# Fitting a nanobody to the aromatic face of a nematode globin

A phenylalanine sits at the heart of this binding site, with tryptophans, isoleucines and more phenylalanines on the helices around it. The target is a globin-like protein from Spirurina, identified by orthology to a C. elegans protein, and the sequence may be just one domain of it. The binder is a 118-residue nanobody.

Target sequence: MLACHALADMQDDPSTFKAYSREIIDRHLRMNIHLEPKWWNDFWQIFLEFLETKGPVDDATKKAWLELGKQFSDECLAHLKNLGQPH

Starting nanobody: QVQLVESGGGLVQAGGSLRLSCAASRSDVFIYSMGWYRQAPGKQRELVADINRRGSTNYADSVKGRFTIARDNAKNTAYLQMNSLKPEDTAVYYCNAFSFDEGFEYLWGQGTQVTVSS

Structure prediction before any mutation:
């Protein structure tokens, strides 16, 4: 299952969504992987650009992905800030 | 499901050049970022360069001006041009890619030895 679908399934459960988003950041830090904060802000726009190479995506679907993406990016950036990491 | 196929390493004299390649086994999947990390004996793995799908790049300070990363989105392939190589660049270079897969996990190549002799 694509991680984006799993994340969308959690959208109505704020505590689970937050924990999952924080774990993604923690996992990357444990693996000493570079986390570029501005890429987390642009991630979902770039994902939609990719999806549109596969076929038309209606406006309601785009809006839903962008709203989910903002929630995810906000949690990731907040967690990076809390950890004293570049944000 | 998606694998990274690496090529281009080897032995080179100081001041020389190498070009590393890293191709995802499928061109039809979303790969947000591709890049290289390197690990010398006794050291932690460190970022060398990465690039996102829009072409935004990051470089370690130690390689700026000498290394250039690029990607071909149609082929899901990244290239690292390494110029003016120094013995300090000797390491195993690991390609990685951030795939929108289960858990937002990175894919890792098997690693490519780069040895720069003086």

Numbering runs sequentially along each chain, without an antibody scheme. All structures and binding effects here are model predictions, and experiments might show something different.

At the start, the binder's Phe30, Tyr32, Phe98, Phe100 and Phe104 surround the target's central Phe43, while its framework meets the target loop around Ile33 and His34. Each round mutates the nanobody and compares it with the baseline, the best design so far.

## Round 1: What does E102A do in CDR3?

Result: E102A ranks about level with the baseline, which stays. Glu102 only grazes the target's Ala3, and alanine makes no lasting contact, so there is probably little to lose. A new salt bridge from the binder's Glu105 to target Arg27 brings no net gain.

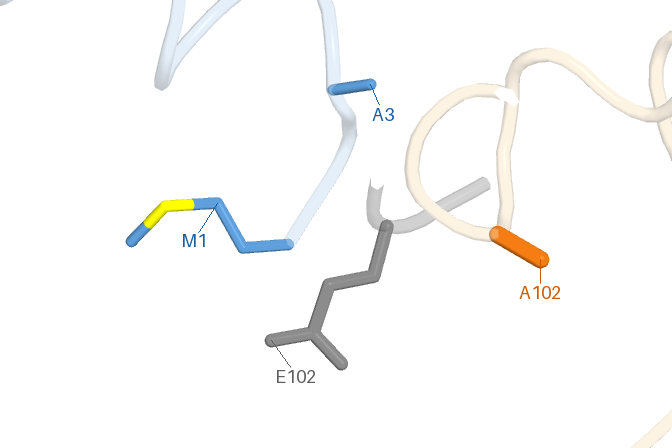
E102A near target Met1 and Ala3, with the old side chain gray, the new one orange and target residues blue. In every panel, a dashed line is a polar contact in that particular model; the text counts only contacts that most of the models share.

## Round 2: How do D28Y and S56V fare together?

Result: The pair ranks lower. In CDR1, Tyr28 brushes target Phe50 and Lys54 just as aspartate does, while CDR2's Val56 gives up a faint touch on target Lys38. The framework's Tyr37 and Leu47 also lose target His34, which may matter, though neither mutation can be singled out.

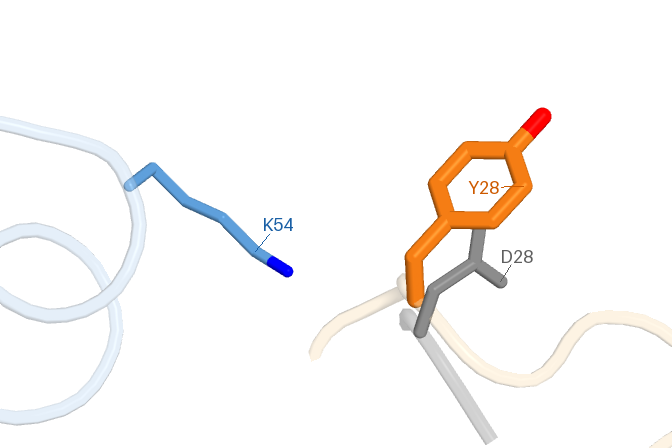
D28Y beside target Lys54.

## Round 3: What happens with F100R?

Result: F100R ranks far lower, with no reliable pose. CDR3's Phe100 nestles among the target's Ala3, Cys4, Phe43, Trp44 and Phe47. That greasy pocket probably offers nothing to offset burying arginine's charge.

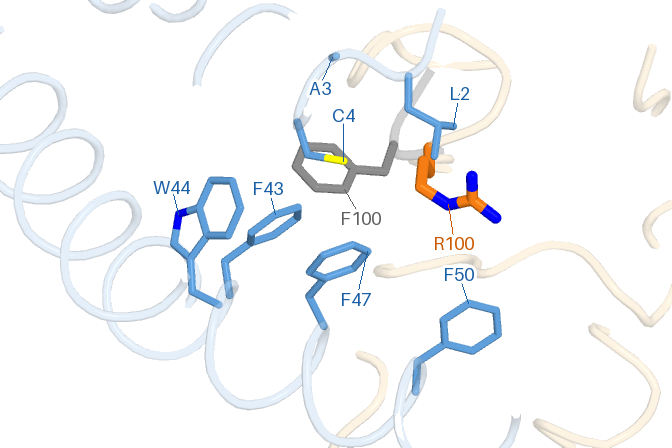
F100R laid onto the earlier pose, among target residues including Phe43, Trp44 and Phe47.

## Round 4: What about R53I with F100K?

Result: This combination ranks far lower and cannot be placed with confidence. In the baseline, CDR2's Arg53 lies against target Ile46 and Phe50. Lysine again brings charge to the Phe100 pocket, a plausible cause, but the isoleucine's share is unknown.

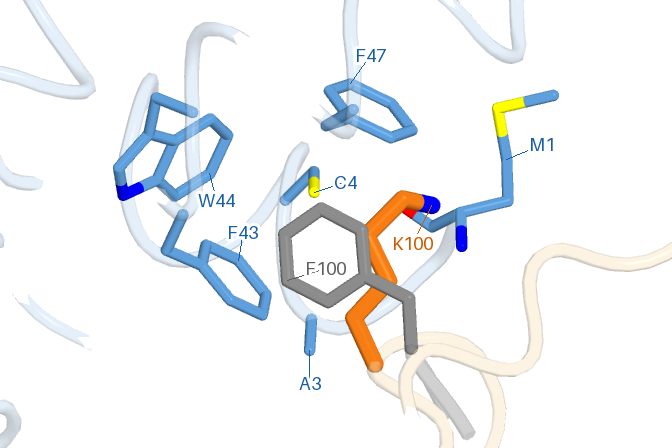
F100K with target Ala3, Cys4, Phe43, Trp44 and Phe47.

## Round 5: What do D101L and E102R change?

Result: Together they rank higher and form the new baseline. Both CDR3 positions start out skimming target Ala3. Arg102 still does, while Leu101 makes a backbone-to-backbone hydrogen bond with it.

In CDR2, Asp50 gains a hydrogen bond to target His34, Arg54 a salt bridge to target Asp42, and Ser56 a contact with target Trp39. Replacing two acidic residues may let the binder settle better, but the credit belongs to the pair.

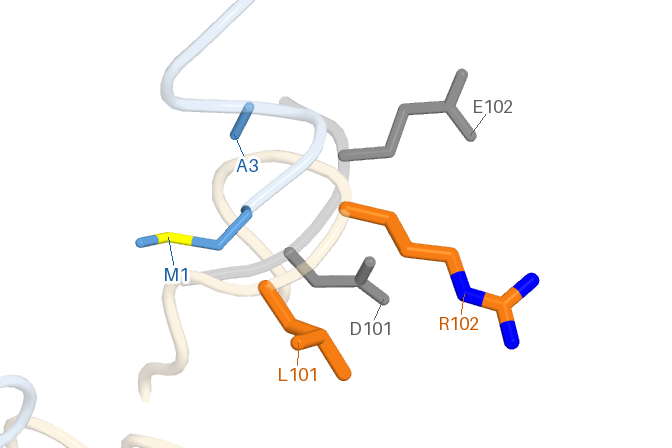
D101L and E102R near target Met1 and Ala3.

## Round 6: Where do Y32R and G103D lead?

Result: They rank far lower, leaving no trustworthy pose. CDR1's Tyr32 covers target Trp39, Phe43 and Ile46 and hydrogen-bonds to the Trp39 backbone. CDR3's Gly103 lies just within reach of target Ala3 and Tyr20. Both mutations put charge near nonpolar surface, and either could be responsible.

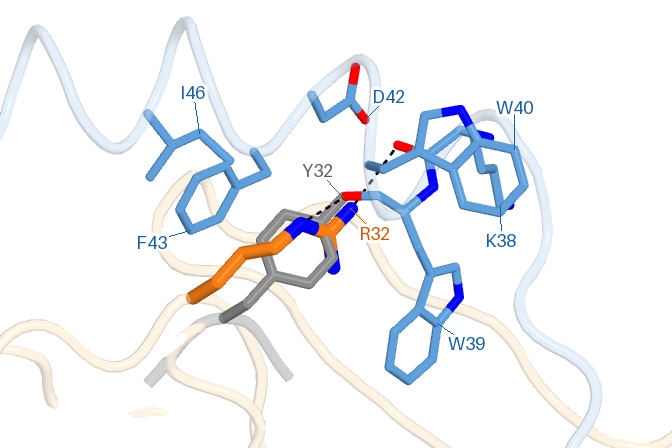
Y32R with target Trp39, Asp42, Phe43 and Ile46.

## Round 7: How does CDR2 respond to R53W and R54D?

Result: The design ranks far lower. Trp53 keeps arginine's contacts with target Ile46 and Phe50. Asp54 trades salt bridges to target Asp42 and Glu49 for one to Lys38, and the binder's Tyr32 loses its hydrogen bond. Reversing the charge beside two acids looks costly, although tryptophan's bulk may contribute.

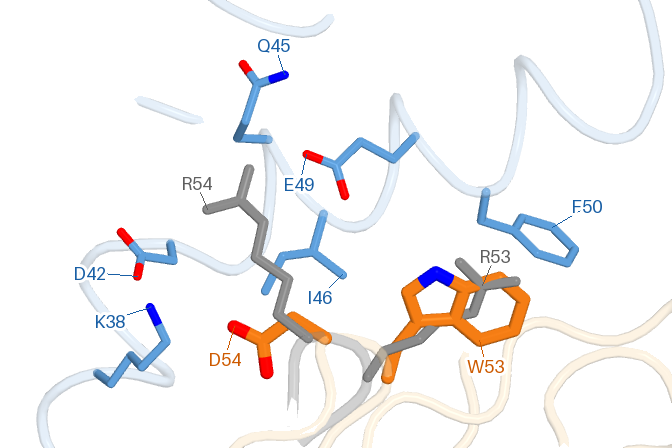
R53W and R54D with target Lys38, Asp42, Ile46, Glu49 and Phe50.

## Round 8: What comes of R53L with F100Y?

Result: These two rank far lower. Leu53 holds target Ile46 but lets go of Phe50. Tyr100 rests only on target Phe43, abandoning phenylalanine's contacts with Ala3, Cys4, Leu7, Trp44 and Phe47. The pocket may tolerate a hydroxyl poorly, though the two effects are not separated.

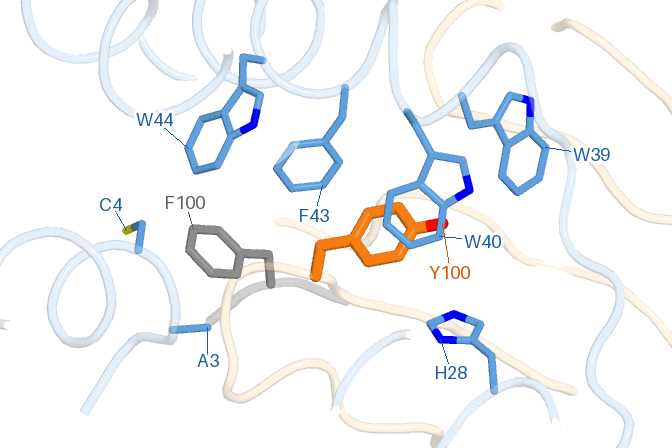
F100Y with target Ala3, Cys4, Phe43 and Trp44.

## Round 9: What does Y32F do in CDR1?

Result: Y32F ranks higher and joins the baseline. The hydrogen bond to the target's Trp39 backbone goes, but the ring keeps Trp39, Phe43 and Ile46 and adds Leu35. The framework's Arg45 also gains a backbone hydrogen bond to target Asn32. Nonpolar packing seems to be worth more here than the hydroxyl.

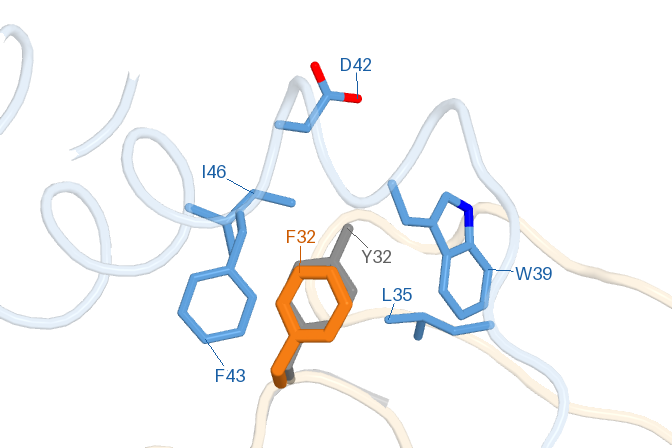
Y32F among target Leu35, Trp39, Phe43 and Ile46.

## Round 10: How does F100K fare alone?

Result: On its own, F100K ranks far lower. The pose shifts, and Lys100 lies against target Phe50 instead of Ala3, Trp44 and Phe47. The binder's Phe30 and Phe32 lose aromatic partners too. As with arginine, the pocket appears to reject charge.

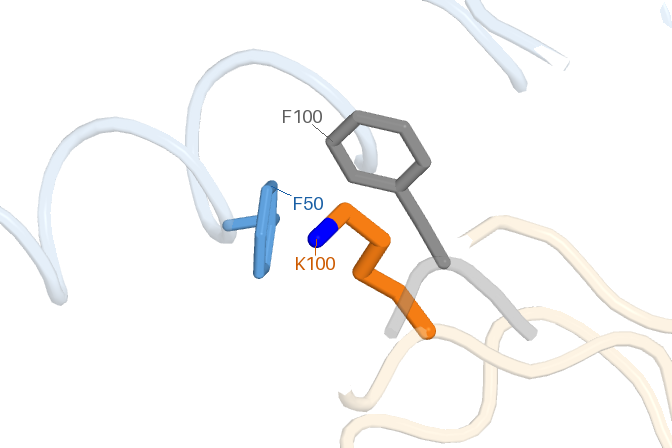
F100K near target Phe50, with the old binder laid onto the new pose.

## Round 11: What is the effect of S56A?

Result: S56A ranks lower. CDR2's Ser56 both touches and hydrogen-bonds to target Trp39, whereas alanine hardly reaches it. Unlike the hydroxyl at position 32, this one seems to earn its place.

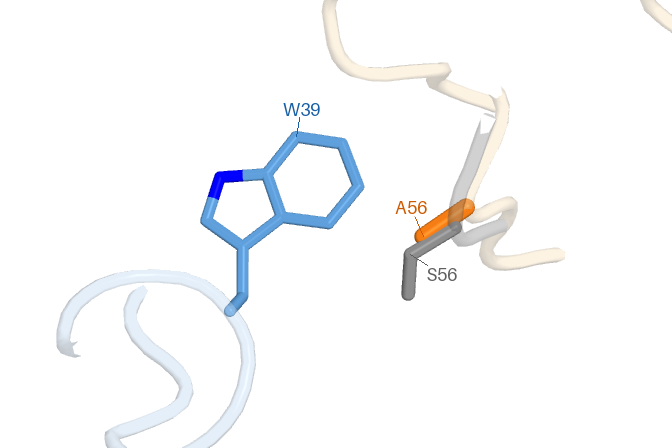
S56A beside target Trp39.

## Round 12: What follows from G103L?

Result: Leucine ranks lower than glycine, which only grazes target Tyr20. Leu103 gains a backbone hydrogen bond to target Arg27, but the binder's Phe104 loses its own, along with its contact with target Trp44. The binder's Phe98 also leaves target Trp40. Glycine's flexibility may help seat both rings.

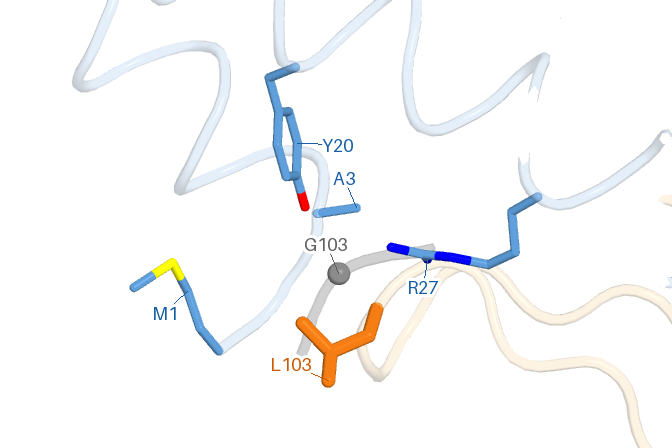
G103L near target Ala3, Tyr20 and Arg27.

## Round 13: What does D28G do?

Result: D28G ranks far lower, and the pose moves. Asp28 only skims target Phe50 and Lys54, and losing so little does not explain the drop. The binder's Phe30 slips off target Phe43 and Phe47, so perhaps aspartate helps shape CDR1.

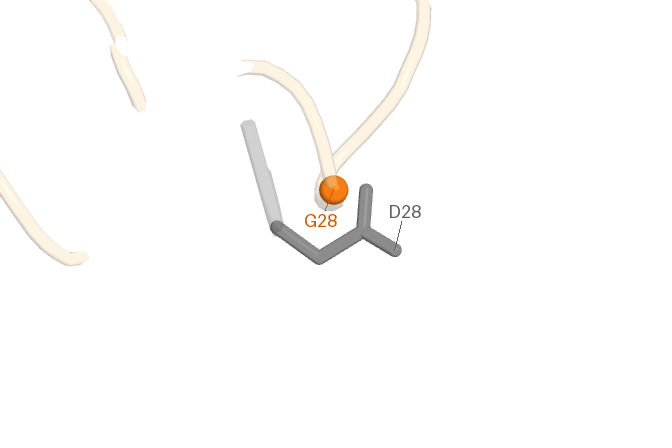
D28G with the old binder laid onto the new pose and no target residue close enough to draw.

## Round 14: How does F100M compare?

Result: F100M ranks lower, though less steeply than the charged replacements. Methionine stays in the pocket, keeping target Trp44 and Phe47 and exchanging Ala3 for Cys4 and Phe43. Being nonpolar probably helps, but a flexible chain may fit these aromatic walls less well than a flat ring.

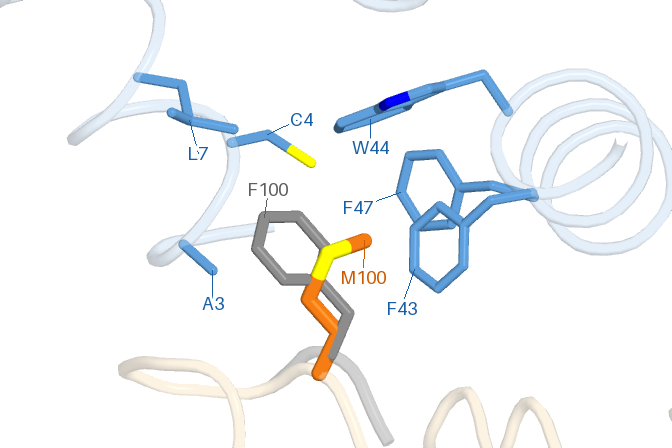
F100M among target Cys4, Phe43, Trp44 and Phe47.

## Round 15: What does Y106N bring to CDR3?

Result: Y106N ranks higher and is carried forward. Tyr106 spreads across target Arg27, His28, Met31 and Ile33. The smaller asparagine retains just the hydrogen bond to His28 and the contact with Ile33. Those may be the useful parts, but the contacts do not explain the gain.

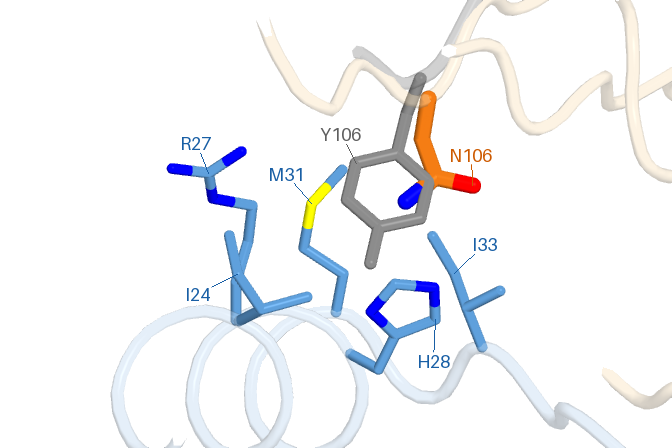
Y106N with target Arg27, His28, Met31 and Ile33.

## Round 16: What happens with I51R in CDR2?

Result: The arginine variant ranks far lower. Either side chain scarcely meets target Trp39, yet the binder's Phe30 loses target Phe43, Ile46 and Phe47. Position 51 usually points into a nanobody's core, so a charge there may disturb the neighbouring loops.

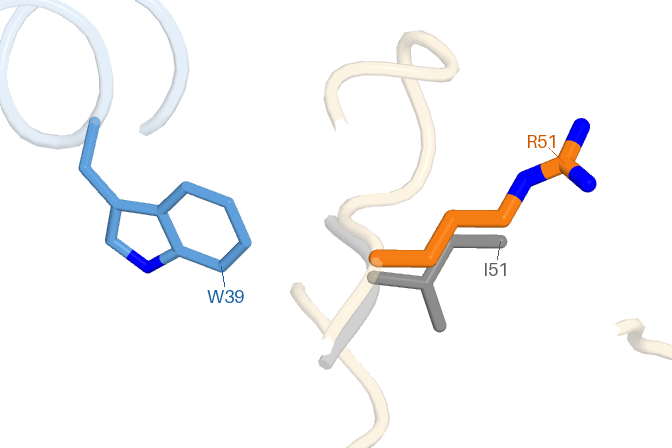
I51R near target Trp39.

## Round 17: Where does R54L rank?

Result: R54L ranks lower. Leucine preserves the contact with target Ile46 but cannot form arginine's salt bridge to Glu49, and the binder's Phe98 loses target Leu35. Together with round 7, this suggests that the acidic rim favors a positive partner.

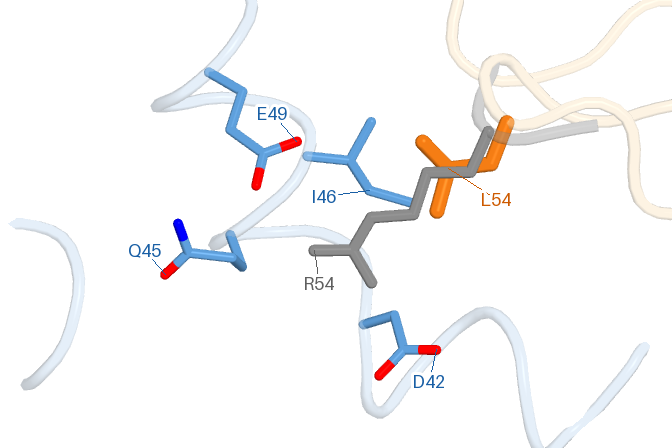
R54L with target Asp42, Ile46 and Glu49.

## Round 18: What does F32V change?

Result: Valine ranks far lower. Of phenylalanine's four target partners, Leu35, Trp39, Phe43 and Ile46, it reaches only Ile46. The binder's Phe30, Arg53 and Phe98 shed contacts as well. Being nonpolar is apparently not enough without the reach of a ring.

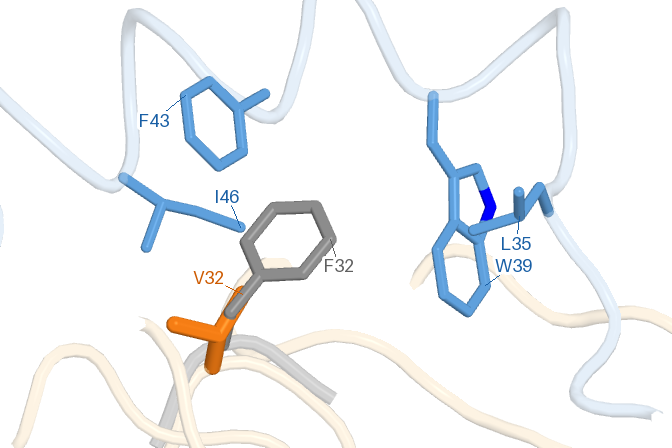
F32V with target Leu35, Trp39, Phe43 and Ile46.

## Round 19: How does F98H fare in CDR3?

Result: F98H ranks lower. Histidine keeps contact with target His28 and adds a hydrogen bond to it, but gives up Leu35, Trp40 and Phe43. One polar bond seems a poor trade for that hydrophobic packing.

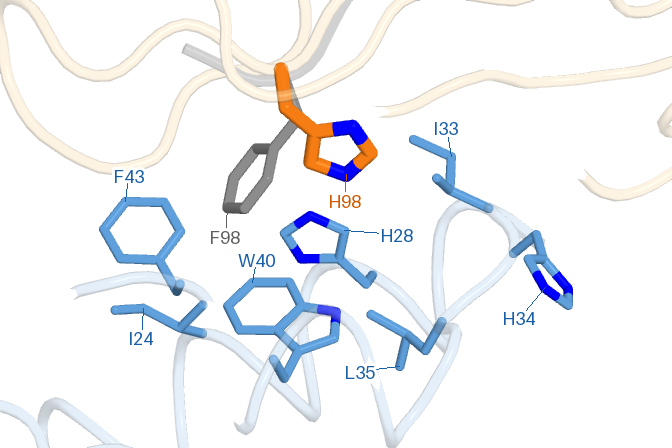
F98H with target His28, Leu35, Trp40 and Phe43.

## The final design

The best design is the round 15 baseline, carrying Y32F, D101L, E102R and Y106N. It ranks far higher than the start, and its interface is predicted with confidence.

Final nanobody: QVQLVESGGGLVQAGGSLRLSCAASRSDVFIFSMGWYRQAPGKQRELVADINRRGSTNYADSVKGRFTIARDNAKNTAYLQMNSLKPEDTAVYYCNAFSFLRGFENLWGQGTQVTVSS

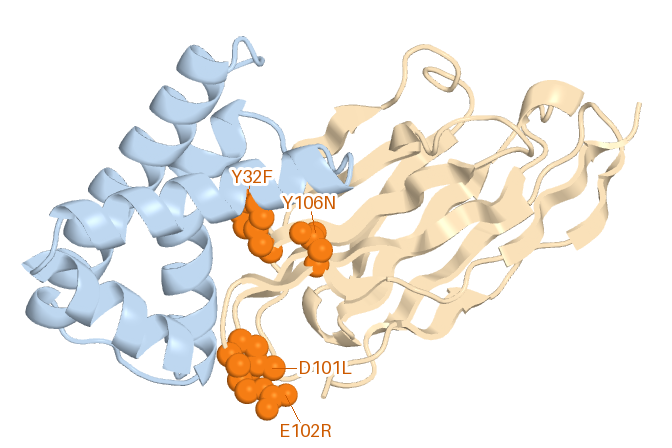
The final complex, with the target pale blue, the binder pale orange and side chains that differ from the start as orange spheres.

## What this target wants

The predictions favor a cluster of phenylalanines around target Phe43. The binder's Phe100 fills the pocket by target Trp44 and Phe47, Phe32 spans target Leu35 to Ile46, and Phe98 links target His28 with Trp40. The binder's Phe30 and Phe104 complete the cluster, though neither is mutated here.

Around that core, the predictions favor polar partners: Arg54 for target Glu49, Ser56 for target Trp39 and a compact Asn106 for target His28. Leu101 with Arg102 is preferred to the original acidic pair. The binder's Asp28, Ile51 and Gly103 are best kept despite their slight contacts, probably because they support the loops.

The changes to avoid, on these predictions, are charge at binder positions 100 and 51, smaller or more polar replacements for the rings at 32, 98 and 100, and loss of the positive charge at 54.